Engineer: The target is a tRNA methyltransferase from Bacillaceae, possibly just one domain of it, and the binder is a nanobody.

Target sequence: MNLIKSVINNKINNITADELMKYAQQYSISLTNNEAVNIAGVLKGKKYDVFNDSERSVIIREISKIAGVKTAKEVNRLFLNLTRFG

Starting nanobody: QVQLQESGGGLVQAGGSLRLSCATSTHLAHLFAVAWFRQAPGKEREFVAVLHPFVDYTDYANSVKNRFTISRDNAKNTVYLQMNSLKPEDTAVYYCAAVSRVTDGRRPEDYDNWGQGTQVTVSS

Predicted structure:
């Protein structure tokens, strides 16, 4: 069951700035290249589980610090849509 | 509701190739999983292949691994199944399925949306 969750977590925890800019464009999320570099740096090596509510909240808070509340809210909505049951 | 339409089925000799298409009514980025299943007469619907668009991850049933390839074209909102080295036992109706929630995507119960199916017949 959890293989796909592991694949998603590994992608998030190893995401590059270039990949972040690609996803931001794809989902119409406002993000500058400098913000993407800083976000990628915060995520690297942390082993976050985006399916854990507490750990996901930590990620969203870090994104808010770097890219602002509007961008963080948009990312949170994407996570909820991708992870919601039902 | 997501609409799915399969195409590309037909009659082919053993050892031949076919490419199936699954057109979706929504951008593939909004789907968590898109999969192919197949059903031969008198058998249950069985998993063939799955694509997870967000992470660009694919998985296959052991019986088709190394012969079939699932892929996509985001601009056309279409998922493909390239079927090579076809065998008579690959004969079935092939169904495209999609879901927007997280799942392994290997069971029919994992999917909310289904196409009508396309017949693939492999003659010996």
């Amino acid at each position: 069951m959890n293989l796909i969750k592991s694949v998603i977590n590994n992608k998030i925890n190893n995401i590059t700035a270039d990949e972040l800019m690609k996803y931001a464009q794809q989902y119409s999320i406002s993000l500058t290249n400098n913000e993407a570099v800083n976000i990628a740096g915060v995520l690297k090596g942390k082993k976050y589980d985006v399916f854990n509510d507490s750990e996901r909240s930590v990620i969203i808070r870090e994104i808010s610090k770097i890219a602002g509340v509007k961008t963080a809210k948009e990312v949170n909505r994407l996570f909820l849509n991708l992870t919601r049951f039902g | 509701q997501v609409q799915l339409q399969e195409s590309g089925g037909g009659l082919v000799q053993a050892g031949g190739s076919l490419r199936l298409s699954c057109a979706t009514s929504t951008h593939l980025a909004h789907l968590f999983a898109v999969a192919w299943f197949r059903q031969a007469p008198g058998k249950e619907r069985e998993f063939v292949a799955v694509l997870h668009p967000f992470v660009d991850y694919t998985d296959y049933a052991n019986s088709v691994k190394n012969r079939f390839t699932i892929s996509r074209d985001n601009a056309k909102n279409t998922v493909y199944l390239q079927m090579n080295s076809l065998k008579p036992e690959d004969t079935a109706v092939y169904y495209c399925a999609a879901v927007s929630r997280v799942t392994d995507g290997r069971r029919p119960e994992d999917y909310d949306n289904w196409g009508q199916g396309t017949q693939v017949t492999v003659s010996s």

What is the site like?

Analyst: It is a largely hydrophobic surface of helices and loops, including both ends of the target chain. The nanobody starts with Ala29 and Phe32 of CDR1, His52, Phe54, Val55 and Tyr57 of CDR2, and Val102 and Asp104 of CDR3 against it. Numbering is sequential along each chain, with no antibody scheme. All structures and changes in binding here are computed, not measured.

Engineer: What does F54Y+R101V do to the starting design?

Analyst: It is predicted to be deleterious. Binder Phe54 originally packs against target Ile12 and Leu82, with a backbone hydrogen bond to Tyr23, while binder Arg101 grazes the target's C-terminal end. The mutant has no reliable pose, so contacts cannot tell us which mutation is responsible.

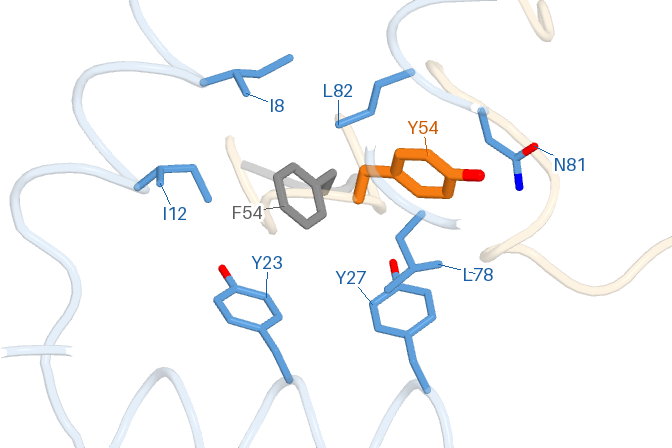
F54Y is shown near target Ile12, Tyr23 and Leu82, with the old side chain gray, the new one orange and target residues blue. Throughout, dashed lines are the polar contacts of just the one model drawn; the description keeps to bonds found in a majority of the models.

Engineer: And F54I+D104L?

Analyst: This pair is predicted to be deleterious too, again without a trustworthy pose. It removes the ring at binder position 54 and the aspartate that hydrogen-bonds to the backbone of target Met1. Either loss could matter.

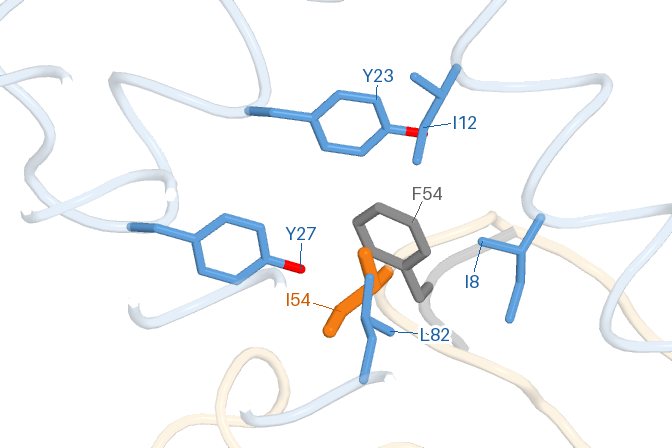
F54I is shown with target Ile8, Ile12, Tyr23, Tyr27 and Leu82.

Engineer: How about Y57W+R101L?

Analyst: The predicted effect is neutral, so the start remains the running best. Binder Trp57 rests on target Leu3 and Ile4, where tyrosine touched Val7, and binder Leu101 settles against target Arg84, Phe85 and Gly86. Binder Asp104 loses its bond to Met1, so gains and losses may cancel.

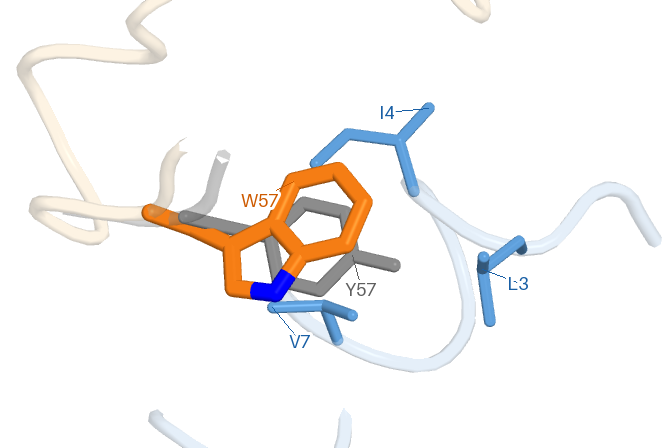
Y57W is shown beside target Leu3, Ile4 and Val7.

Engineer: What happens with F32Y+D104V?

Analyst: Together they are predicted to be deleterious. Binder Phe32 lies against target Ile4 and Ile8, where an added hydroxyl may fit poorly, and valine cannot make Asp104's side-chain hydrogen bond. With no dependable pose, both explanations are conjecture.

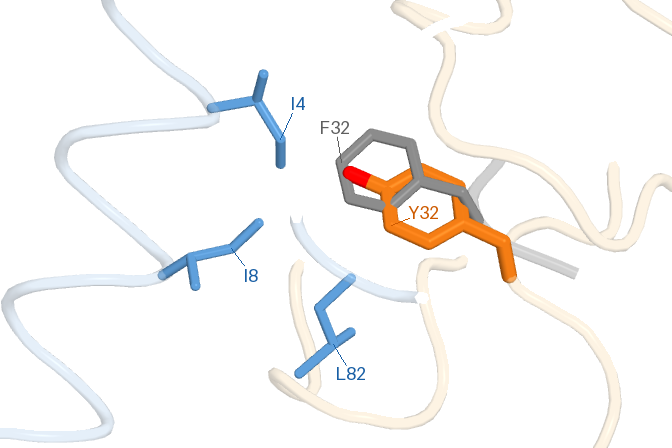
F32Y is shown with target Ile4, Ile8 and Leu82.

Engineer: What about F32N alone?

Analyst: It is predicted to be strongly beneficial and becomes the running best. Binder Asn32 only brushes target Ile8 and Leu82, giving up the ring's packing on Ile4 and Ile8. Elsewhere, binder Tyr57 reaches target Leu3, and binder Asp104 hydrogen-bonds to the backbone of target Ile4. Perhaps the bulky ring keeps the neighboring loops from seating well, despite its own contacts.

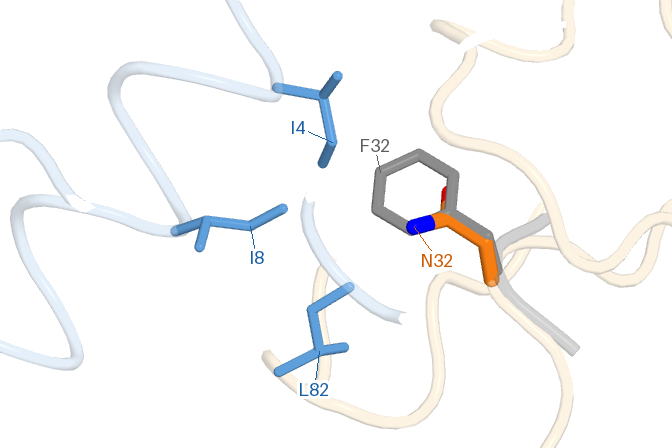
F32N is shown with target Ile4, Ile8 and Leu82.

Engineer: With Asn32 in place, what does H52G do?

Analyst: That mutation is predicted to be strongly deleterious. Binder His52 leans on target Ile4, and with glycine no convincing pose emerges. Removing the side chain probably sacrifices that packing and may also loosen CDR2.

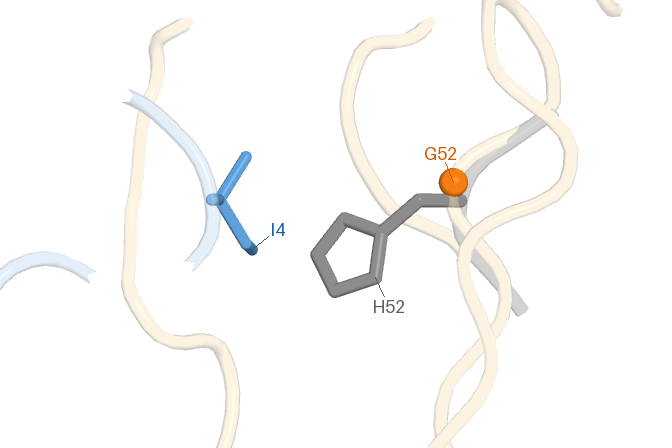
H52G is shown next to target Ile4.

Engineer: And P53L+T103I?

Analyst: The pair is predicted to be beneficial and joins Asn32 in the running best. Binder Leu53 skims target Gln26 and Tyr27, where proline had no consistent contact. Binder Ile103 grazes target Ile4, as threonine did Met1 and Ile4.

The larger changes lie elsewhere. Binder Phe54 gains target Ile8, and binder Tyr57 and Val102 both gain Ile4. Binder Ala29 loses its backbone bond to target Tyr27, while Val102 loses its packing on Thr83 and backbone bond with Arg84. Better hydrophobic packing may outweigh those losses, but neither mutation can be credited separately.

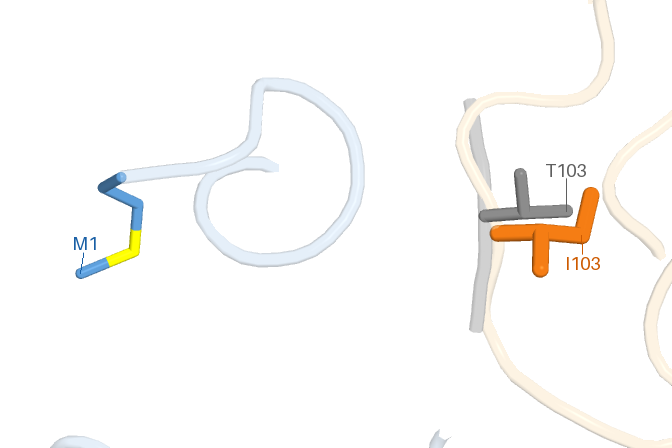
T103I is shown with target Met1.

Engineer: How does H52F+I103V compare?

Analyst: It is predicted to be deleterious. Binder Phe52 packs on target Ile4 as histidine does, and binder Val103 touches it as lightly as isoleucine does. The contacts do not explain the decline.

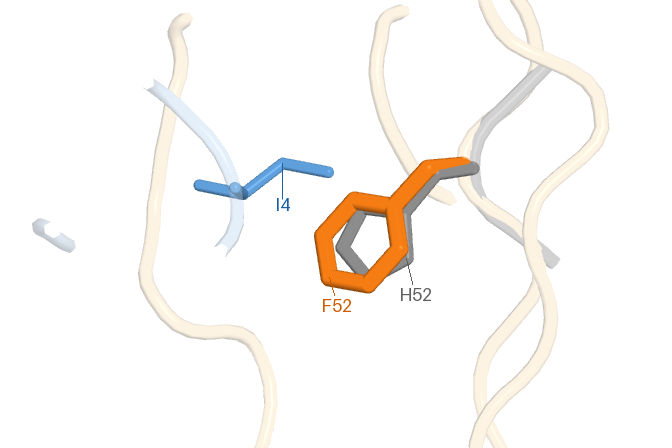
H52F is shown next to target Ile4.

Engineer: What does Y57R+R101Y give?

Analyst: The prediction is deleterious. Binder Arg57 keeps target Val7 but loses Ile4, and binder Tyr101 lies on target Arg84, whereas arginine lay on Phe85 and Gly86. A charged, flexible chain may cover the hydrophobic helix less well than Tyr57, though either mutation could be responsible.

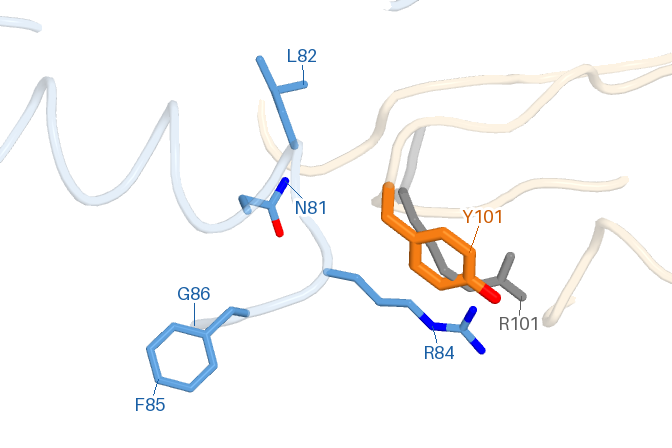
R101Y is shown with target Arg84, Phe85, Gly86 and their neighbors.

Engineer: And R101Q+I103V?

Analyst: This round is predicted to be neutral, and neither mutation is kept. Binder Gln101 trades target Phe85 and Gly86 for Arg84, while binder Val103 still just brushes target Ile4. Valine seems tolerable here, which casts suspicion on Phe52 in the earlier pair without proving it.

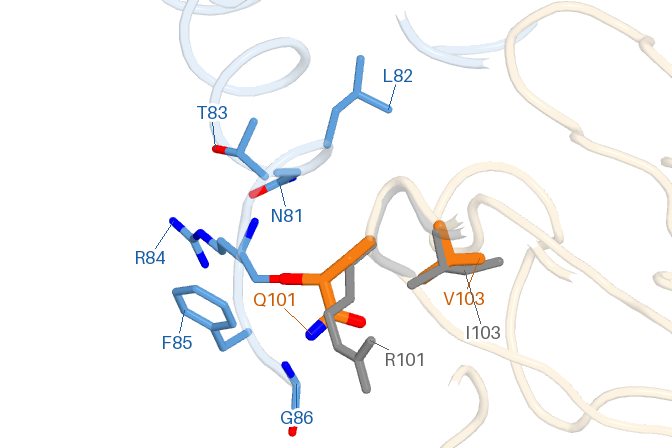
R101Q+I103V is shown with target residues Asn81 through Gly86.

Engineer: What about H52F+F54W?

Analyst: A strongly deleterious effect is predicted, and no credible pose is found. In the running best, binder Phe54 nestles among target Ile8, Ile12, Tyr23, Tyr27, Leu78 and Leu82. Tryptophan may be too large for that pocket. Binder Phe52 previously kept its pose on target Ile4, making Trp54 the likelier cause, although it is not isolated.

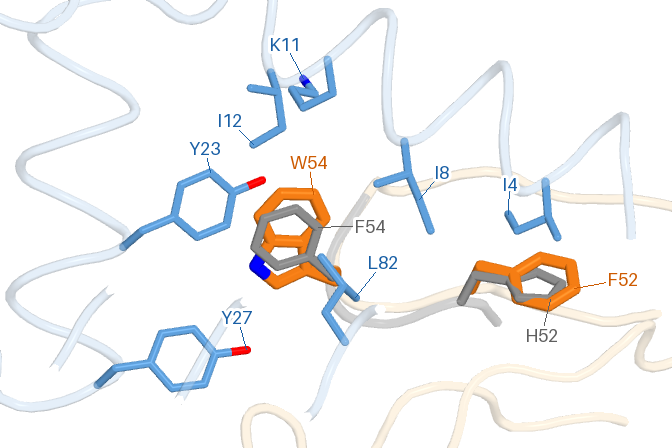
H52F+F54W is shown with target Ile4, Ile8, Ile12, Tyr23, Tyr27 and Leu82.

Engineer: How does S100D+I103P fare?

Analyst: It is predicted to be deleterious. Binder Ser100 only grazes target Asn81, whereas Asp100 forms a salt bridge with target Arg84. Binder Asn32 and Val102 also gain hydrogen bonds to the target backbone, at Asn81 and Arg84 respectively. However, binder Phe54 loses target Ile8, and Val102 loses target Phe51. Binder Pro103 still brushes Ile4 but may reshape CDR3. The polar gains apparently fail to repay the lost packing.

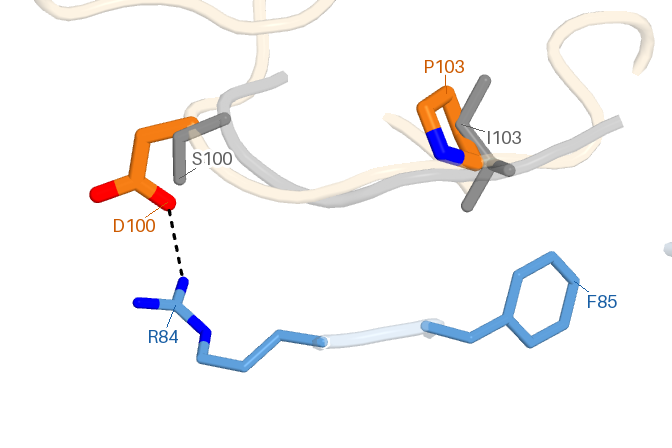
S100D+I103P is shown with target Arg84 and Phe85.

Engineer: And L53V+F54V?

Analyst: These are predicted to be strongly deleterious. Binder Val54 retains the backbone bond to target Tyr23 but packs only on Leu82, and binder Val53 loses leucine's light touch on Gln26 and Tyr27. Binder Tyr57 leaves target Ile4, though binder Val102 regains its backbone bond with Arg84. An underfilled pocket is the probable cause.

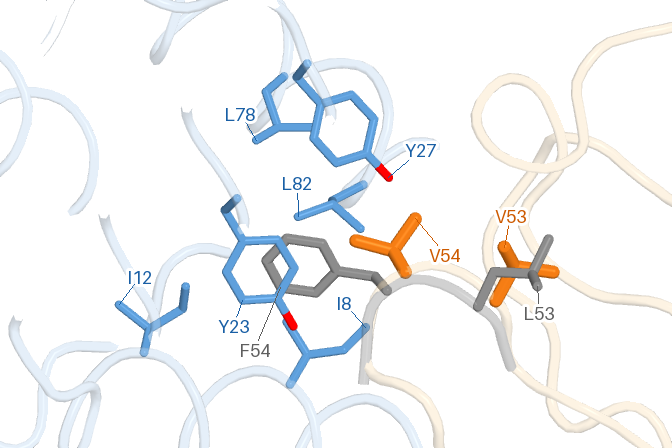
L53V+F54V is shown with target Ile8, Ile12, Tyr23, Tyr27, Leu78 and Leu82.

Engineer: What does F54L do by itself?

Analyst: It too is predicted to be strongly deleterious. Binder Leu54 keeps the backbone bond and packs against target Tyr23, Tyr27 and Leu82, but misses Ile8, Ile12 and Leu78. Binder Val102 also loses target Ile4. This single mutation suggests that hydrophobicity is not enough without the ring's reach and shape.

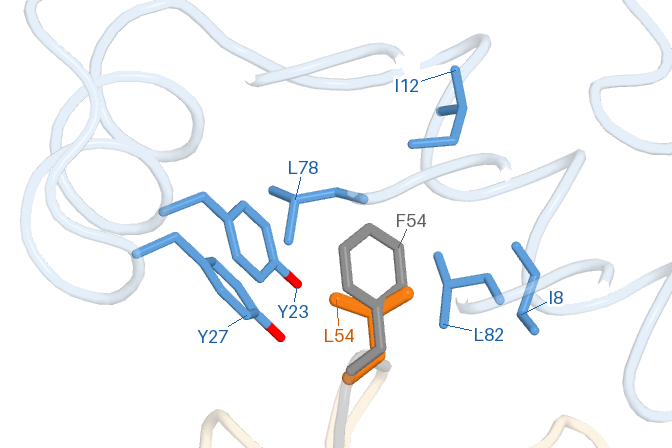
F54L is shown with target Ile8, Ile12, Tyr23, Tyr27, Leu78 and Leu82.

Engineer: How about L53N+D104E?

Analyst: The pair is predicted to be strongly deleterious. Binder Asn53 has no lasting contact where leucine skimmed target Gln26 and Tyr27. Binder Asp104 by now only grazes target Asn2, and glutamate grazes Asn2 and Ile4. Such small contact changes do not account for so large a decline.

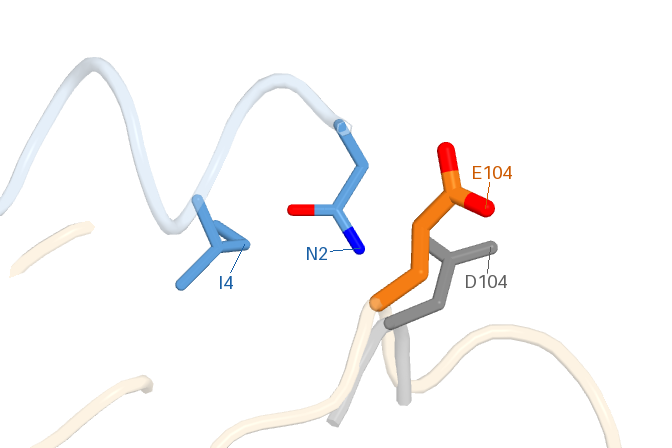
D104E is shown with target Asn2 and Ile4.

Engineer: What comes of A29T+R101H?

Analyst: They are predicted to be beneficial, and both enter the running best. Binder Thr29 adds target Gln26 to alanine's contact with Tyr27. Binder His101 keeps arginine's packing on target Phe85 and Gly86, adds Arg84, and hydrogen-bonds to the Gly86 backbone. Binder Asn32 now packs on target Leu82, with which binder Val102 forms a backbone-to-backbone bond. A compact, mostly uncharged ring may suit the neighborhood of Arg84 better than another positive charge, but Thr29 could contribute too.

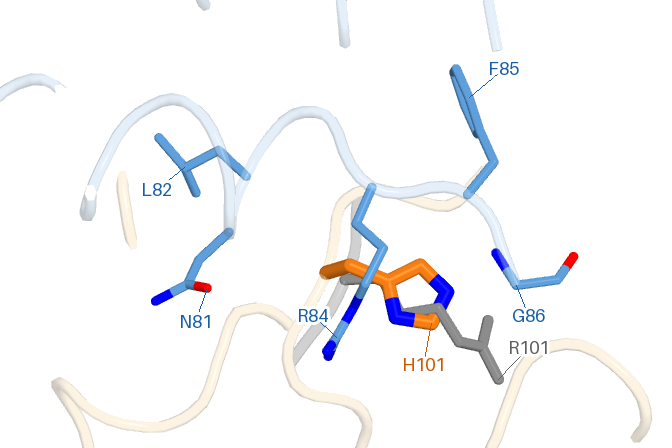
R101H is shown with target Asn81, Leu82, Arg84, Phe85 and Gly86.

Engineer: And F54I on that design?

Analyst: It is predicted to be strongly deleterious. Binder Ile54 holds the backbone bond to target Tyr23 and packs on Leu78 and Leu82, but loses side-chain packing on Ile8, Ile12, Tyr23 and Tyr27. Binder Asn32 also leaves target Leu82, and binder Tyr57 leaves Leu3 and Ile4. The phenyl ring seems to position the surrounding interface as well as fill its pocket.

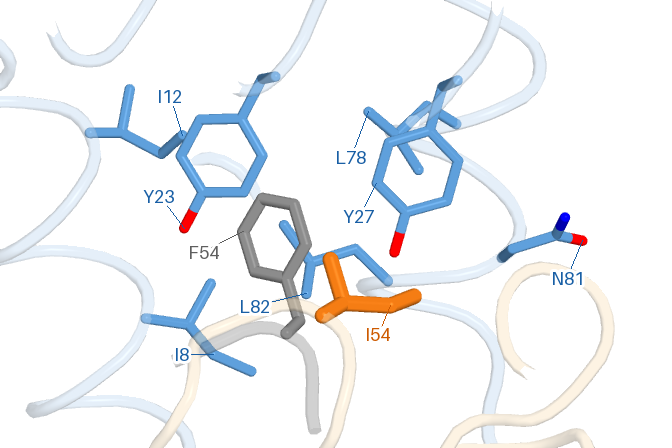
F54I is shown with target Ile8, Ile12, Tyr23, Tyr27, Leu78 and Leu82.

Engineer: Which design is best overall?

Analyst: The one carrying A29T+F32N+P53L+R101H+T103I. It is predicted to bind far better than the start, with moderate confidence in the modelled interface.

Final nanobody: QVQLQESGGGLVQAGGSLRLSCATSTHLTHLNAVAWFRQAPGKEREFVAVLHLFVDYTDYANSVKNRFTISRDNAKNTVYLQMNSLKPEDTAVYYCAAVSHVIDGRRPEDYDNWGQGTQVTVSS

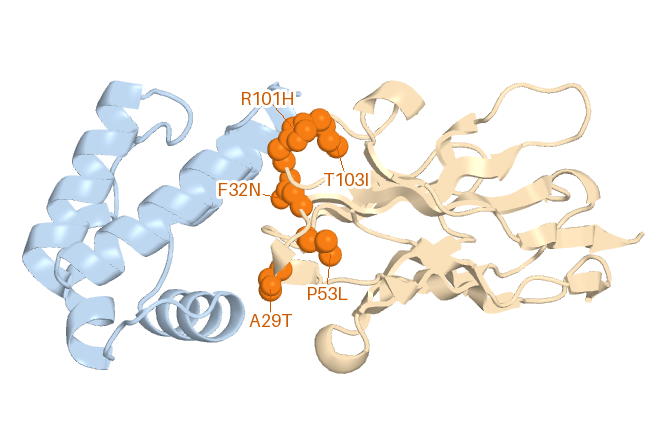
The final complex is shown with the target pale blue, the binder pale orange and side chains that differ from the start as orange spheres.

Engineer: What does this target want from a binder?

Analyst: The predictions favor phenylalanine at binder position 54, filling the pocket of target Ile8, Ile12, Tyr23, Tyr27, Leu78 and Leu82. Binder His52, Val55 and Tyr57 cover the target's first helix, while hydrophobic Val102 spans target Ile4, Ile8, Phe51 and Leu82. At binder position 32, the smaller, polar asparagine is favored over phenylalanine.

Around that core, binder Thr29 rests on target Gln26 and Tyr27, binder Ser100 hydrogen-bonds to target Arg84, and binder His101 packs and bonds against the target's tail. Binder Leu53 with Ile103, like Thr29 with His101, is supported only as a pair.

The predictions argue against aliphatic replacements for Phe54, and less conclusively against larger rings there. They also disfavor stripping the side chain from His52, or gaining polar contacts at the expense of the hydrophobic core.